Designing a minibinder against an Fe-S metabolism associated protein

A lone methionine sits among the leucines and alanines of a mostly helical site, with aspartates and glutamates close by. The site belongs to the target, an Fe-S metabolism associated domain-containing protein from Alphaproteobacteria, and the binder is a helical miniprotein of 64 residues. All structures and outcomes here are computed predictions, and none has been measured.

Target sequence: MRWAARRAILSFMDPDIQDLIDAFAALPGWEERYALLIDMGRALPPMDPALRTEGARVRGCTSNVWMVGGVKDGRFRFIADSDAQIVRGLIALLRELLHDRPAEEVAAADVEGVFAALGLAQHISASRRNGFSAMLARARDMAASG

Starting binder: VATLEEIRRNYERGNPREAARLFREWLRSPEGRREFAEAFRRDPEEGLALYRFFRRVLREARRQ

Each variant is built on and compared with the template, the best design so far. Substitutions always refer to the binder.

The first variant combines F40K and R52E. Binder Phe40 rests on target Leu27 and Glu32, while binder Arg52 pairs with target Asp39 near target Arg42. The variant ranks far worse and yields no reliable pose. Losing an aromatic contact or placing an acid beside Asp39 could each be responsible.

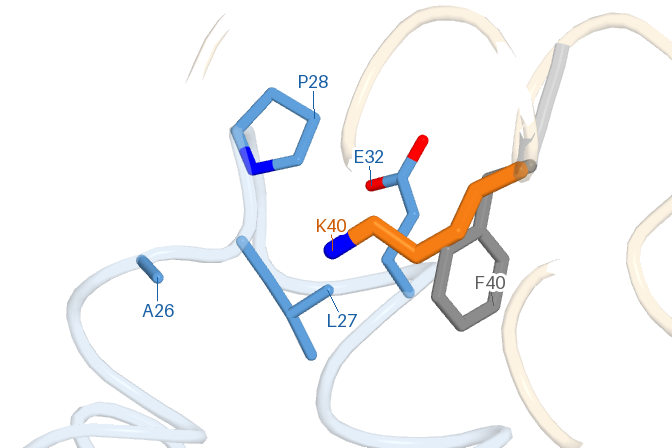
F40K laid onto the template's pose, with the old side chain gray, the new one orange, and target Ala26, Leu27, Pro28 and Glu32 blue. Here and below, any dashes link polar atoms that lie close in one sampled model; a bond that most other predictions lack is treated as absent in the text.

G47F replaces a helix 4 glycine that has no lasting target contact. It is predicted to be strongly deleterious. The complex cannot be modelled with confidence, perhaps because there is no room for a ring here.

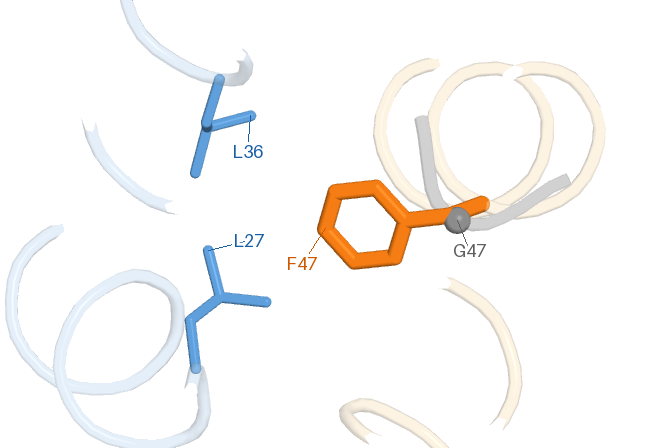
G47F with target Leu27 and Leu36.

L58N changes a helix 4 leucine lying against target Asp19. Predicted affinity is much higher, and this variant becomes the template. Asn58 still touches Asp19, while binder Arg55 gains target Asp16 and Leu20, binder Arg59 reaches Asp16, and helix 2 loses some packing. An amide probably suits the neighboring carboxylate better than a hydrocarbon does.

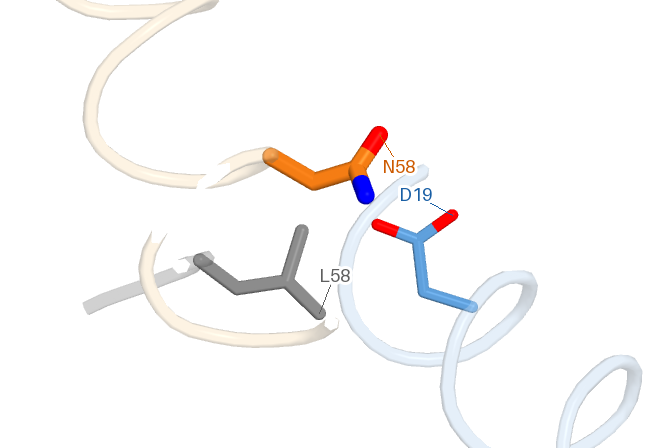
L58N beside target Asp19.

Y51F and F54Y come together in helix 4, where Tyr51 touches target Ala23 and Leu36, and Phe54 touches target Asp19 and Ala23. The pair ranks better and is carried forward. Phe51 adds target Leu20 and Met40, Tyr54 hydrogen-bonds to the Asp19 backbone, and binder Asn58 also bonds to Asp19. Either the wider packing or the new hydrogen bonds may outweigh the salt bridges lost at target Asp16.

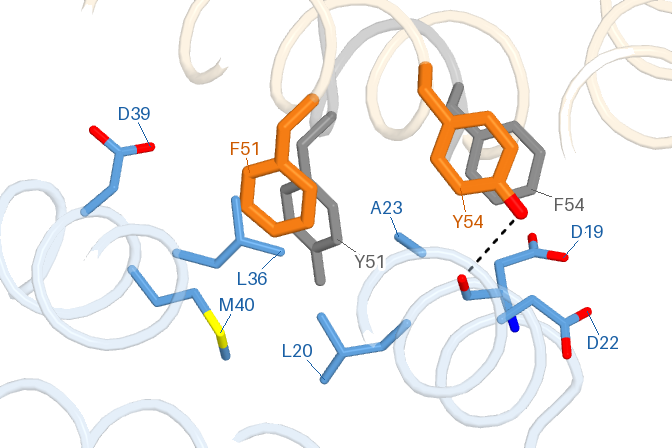
Y51F and F54Y among target Asp19, Leu20, Ala23, Leu36 and Met40.

R33I alters a helix 3 arginine that leans on target Ala26. The variant ranks worse. Isoleucine touches the same alanine, so the contacts do not explain the loss.

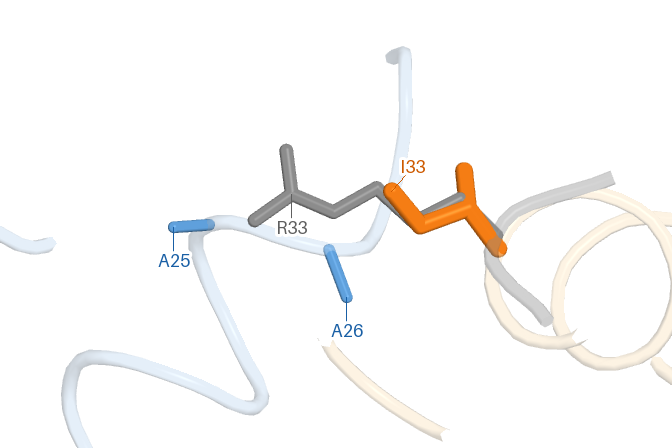
R33I near target Ala25 and Ala26.

E25A removes a helix 2 glutamate with no stable partner on the target. It is predicted to be neutral, and the template stays. Alanine makes no steady contact either, as expected for a position outside the interface.

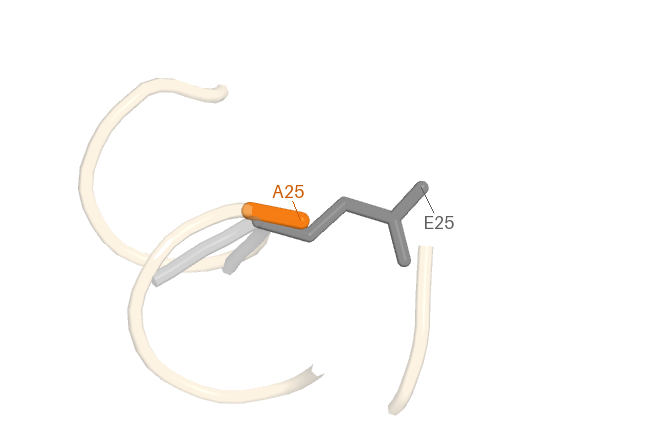
E25A, with no target residue near enough to draw.

The next variant carries F51V and R52K. Binder Phe51 covers target Leu20, Ala23, Leu36 and Met40, and binder Arg52 pairs with target Asp39. Predicted affinity is lower. Lysine keeps the salt bridge, but valine misses Leu20 and Met40. Reduced bulk at 51 is a plausible cause, though neither substitution is tested alone.

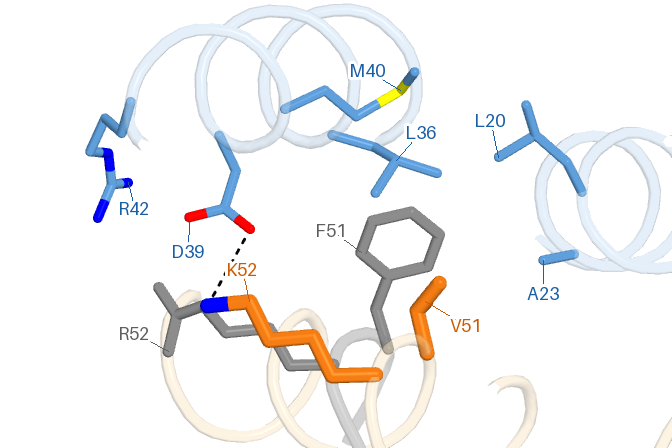
F51V and R52K with target Leu20, Ala23, Leu36, Asp39 and Met40.

E45R, L48F and F51Y all fall in helix 4. Glu45 pairs with target Arg42, Leu48 touches target Ala35, Leu36 and Asp39, and Phe51 covers the patch just described. The combination is predicted to be beneficial and becomes the template. Phe48 spans target Leu36, Asp39, Met40 and Ala43, while Tyr51 gives up target Leu20 and Met40, and Arg45 has no steady partner. Binder Arg55 regains target Asp16, and binder Arg52 loses its bridge to Asp39. The ring at 48 may drive the gain, but its share is not isolated.

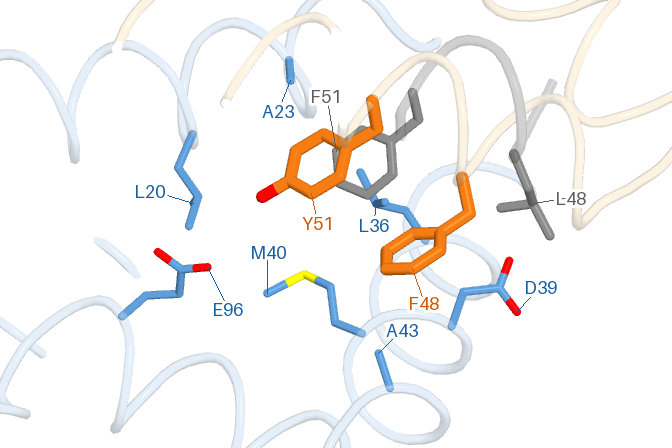
F51Y and L48F with target Leu20, Ala23, Leu36, Asp39, Met40 and Ala43.

N58I replaces the asparagine hydrogen-bonded to target Asp19. It ranks far worse. Isoleucine touches Asp19 but cannot form that bond. Together with the earlier leucine, this suggests that position 58 needs a polar side chain.

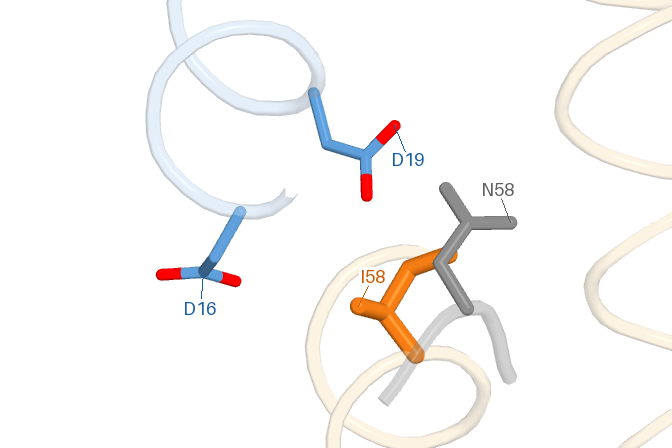
N58I near target Asp16 and Asp19.

R55L and R59F replace arginines that each form salt bridges with target Asp16 and Glu96. The pair is predicted to be strongly deleterious. No dependable pose emerges, probably because these acids lose their positive partners.

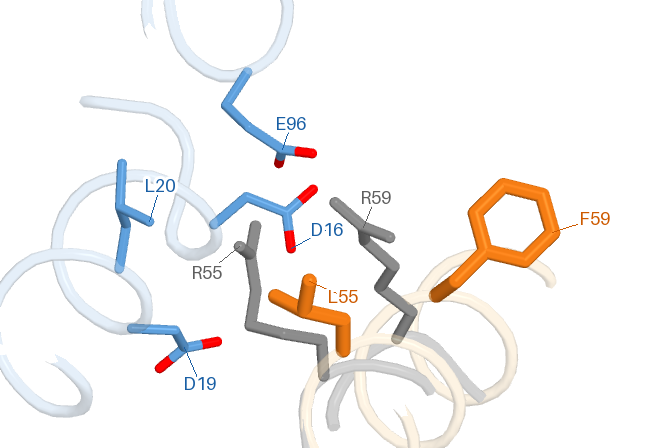
R55L and R59F with target Asp16, Asp19, Leu20 and Glu96.

R33F, F48Y and R59L change the binder's contacts with target Ala26, the patch around target Met40, and target Asp16 and Glu96, respectively. The variant ranks far worse, and its placement is uncertain. A buried hydroxyl at 48 or the missing charge at 59 could be costly, and position 33 may contribute too.

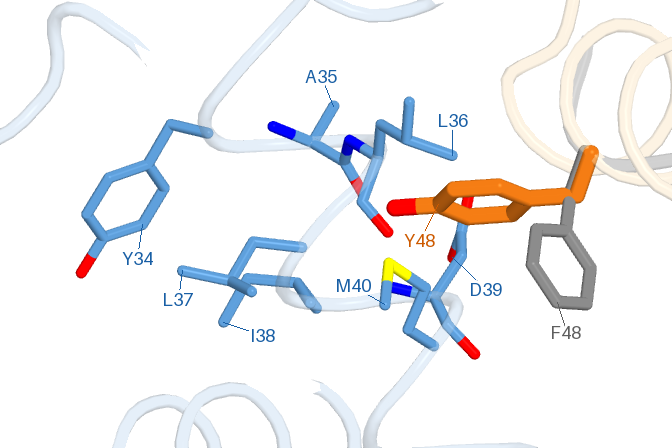
F48Y laid onto the template's pose, with target residues Tyr34 through Met40.

L27Y enlarges a helix 2 leucine that touches target Asp22 and Ala26. Predicted affinity is much lower. Tyrosine sits on target Ala23 and Ala26, and binder Phe36 loses Ala23. The ring may crowd its neighbor, although this small shift hardly explains so large a drop.

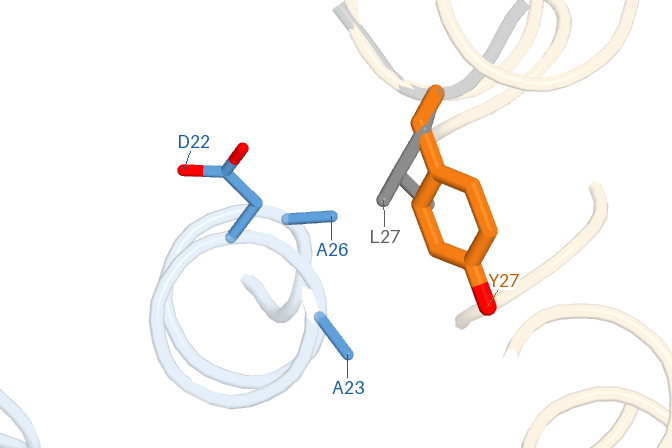
L27Y beside target Asp22, Ala23 and Ala26.

R62L replaces an arginine near the binder's end that touches target Pro15 and pairs with target Asp16 and Asp19. It ranks about the same and is not kept. Leucine lies against Pro15 and Asp16, while binder Arg24 takes up a salt bridge to Asp19, possibly compensating.

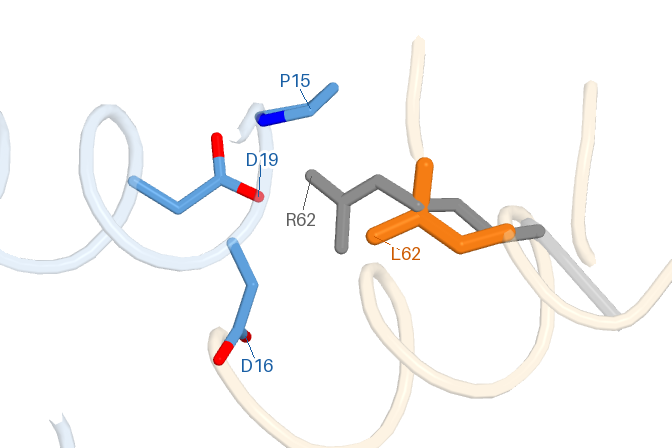
R62L with target Pro15, Asp16 and Asp19.

F40Y, R55G and R59I follow. Binder Phe40 rests on target Leu27 and Leu36, and both arginines engage target Asp16 and Glu96. Predicted affinity is much lower. Tyr40 touches target Leu27 and Glu32, but neither Gly55 nor Ile59 holds a contact. The lost salt bridges are the likeliest cause, and glycine may also weaken the helix.

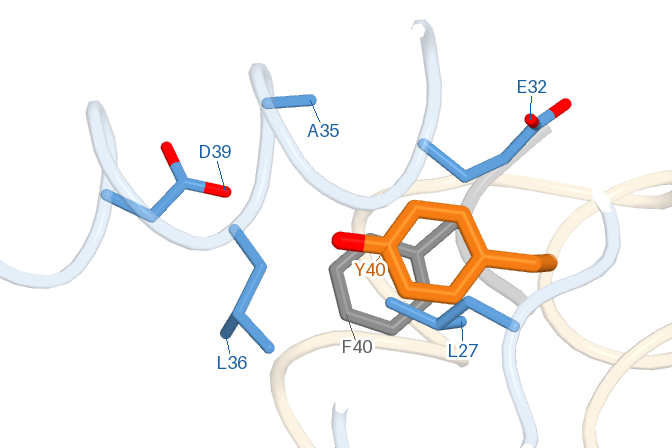
F40Y with target Leu27, Glu32, Ala35, Leu36 and Asp39.

P44I and F48L change a proline that only grazes target Asp39 and the ring that extends to target Met40 and Ala43. The variant ranks far worse. Ile44 finds target Ala35, but Leu48 reaches only target Leu36 and Asp39. This again points to the value of Phe48, though replacing proline could also reshape helix 4.

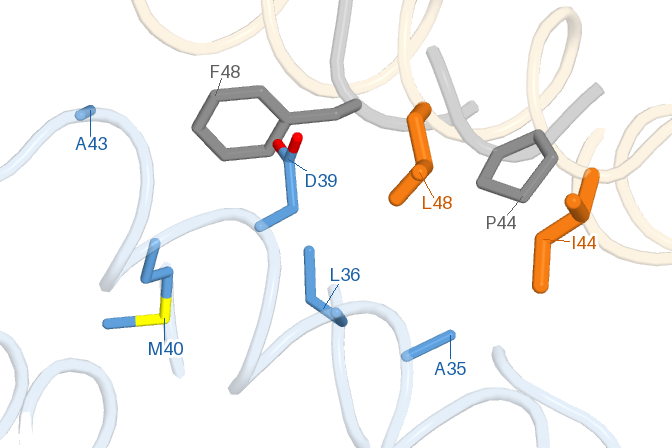
F48L and P44I with target Ala35, Leu36, Asp39, Met40 and Ala43.

L27I, F40Y and R59K are made together. Binder Leu27 touches target Asp22 and Ala26, binder Phe40 touches target Leu27 and Leu36, and binder Arg59 bridges target Asp16 and Glu96. The set is predicted to be neutral, leaving the template unchanged. Ile27 contacts target Ala23 and Ala26, Tyr40 keeps its packing and hydrogen-bonds to target Asp39, and Lys59 retains Glu96. Each preserves its side-chain class, which probably explains the tolerance.

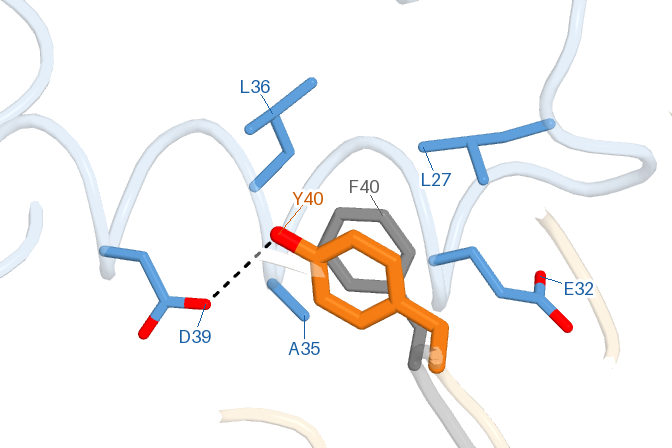
F40Y among target Leu27, Glu32, Ala35, Leu36 and Asp39.

F36W enlarges a helix 3 ring lying over target Ala23, Ala26 and Leu27. Predicted affinity is essentially unchanged, and the template stays. Tryptophan keeps those contacts and hydrogen-bonds to the Ala23 backbone, while binder Arg55 loses contact with target Asp19. The new bond may do little more than replace one to water.

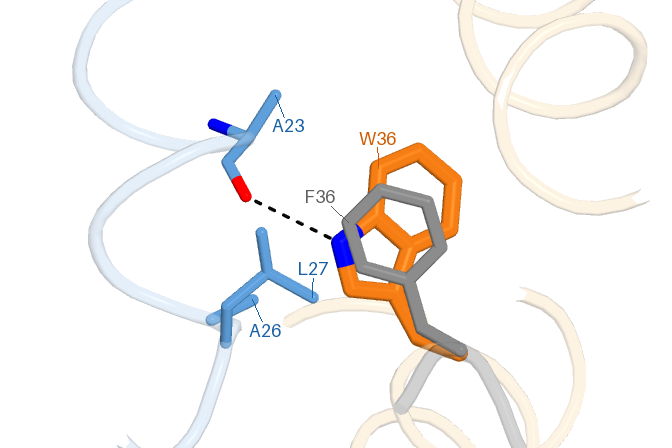
F36W with target Ala23, Ala26 and Leu27.

Y51D puts an acid in place of the ring on target Ala23 and Leu36. It is predicted to be strongly deleterious, with no convincing pose. A short carboxylate is probably a poor match for a hydrophobic patch bordered by acids.

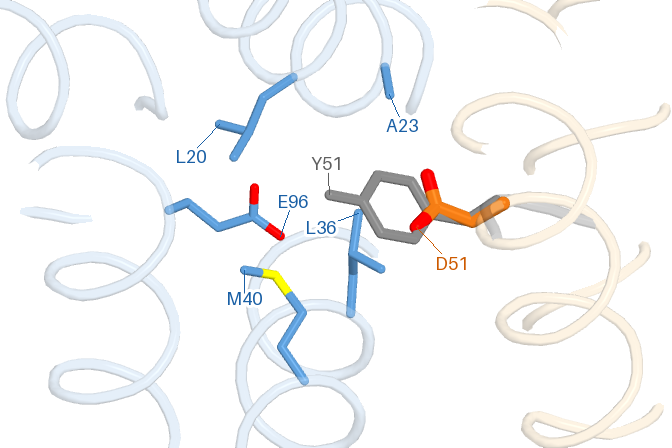
Y51D laid onto the template's pose, with target Leu20, Ala23, Leu36, Met40 and Glu96.

The best design is the template established by E45R, L48F and F51Y. It differs from the start by E45R, L48F, F54Y and L58N, since position 51 has returned to tyrosine. It ranks far better than the start, and its interface is predicted with confidence.

Final binder: VATLEEIRRNYERGNPREAARLFREWLRSPEGRREFAEAFRRDPREGFALYRFYRRVNREARRQ

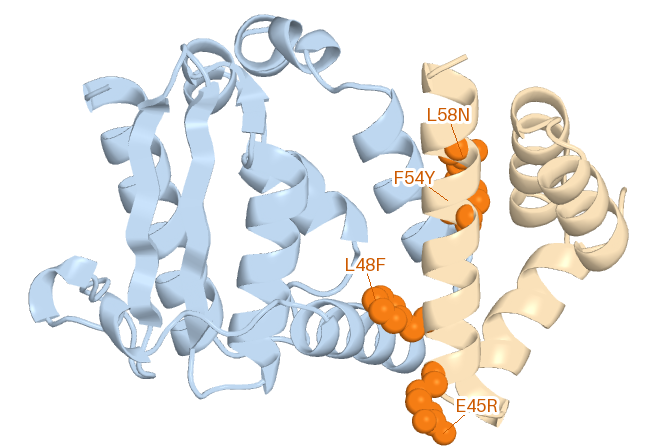
The final complex, with the target pale blue, the binder pale orange, and side chains that differ from the start as orange spheres.

The predictions favor an aromatic center with polar and basic residues alongside. Binder Phe36 and Phe40 cover the region around target Leu27, Phe48 reaches target Met40 and Ala43, and tyrosine or phenylalanine at 51 covers target Ala23 and Leu36. Along the acidic stretch, the favored binder residues are Tyr54 and Asn58, which hydrogen-bond to target Asp19, and positive side chains at 55 and 59, facing target Asp16 and Glu96. The case for Asn58 is the cleanest, because most other preferences rest on combined substitutions.

The predictions tolerate tryptophan at binder position 36, leucine at 62 and, in combination, isoleucine at 27, tyrosine at 40 and lysine at 59. They disfavor rings at 27 and 47, isoleucine at 33, smaller side chains at 48 and 51, charge in the aromatic center, hydrophobic residues at 58, and stripping the positive charges from 55 and 59.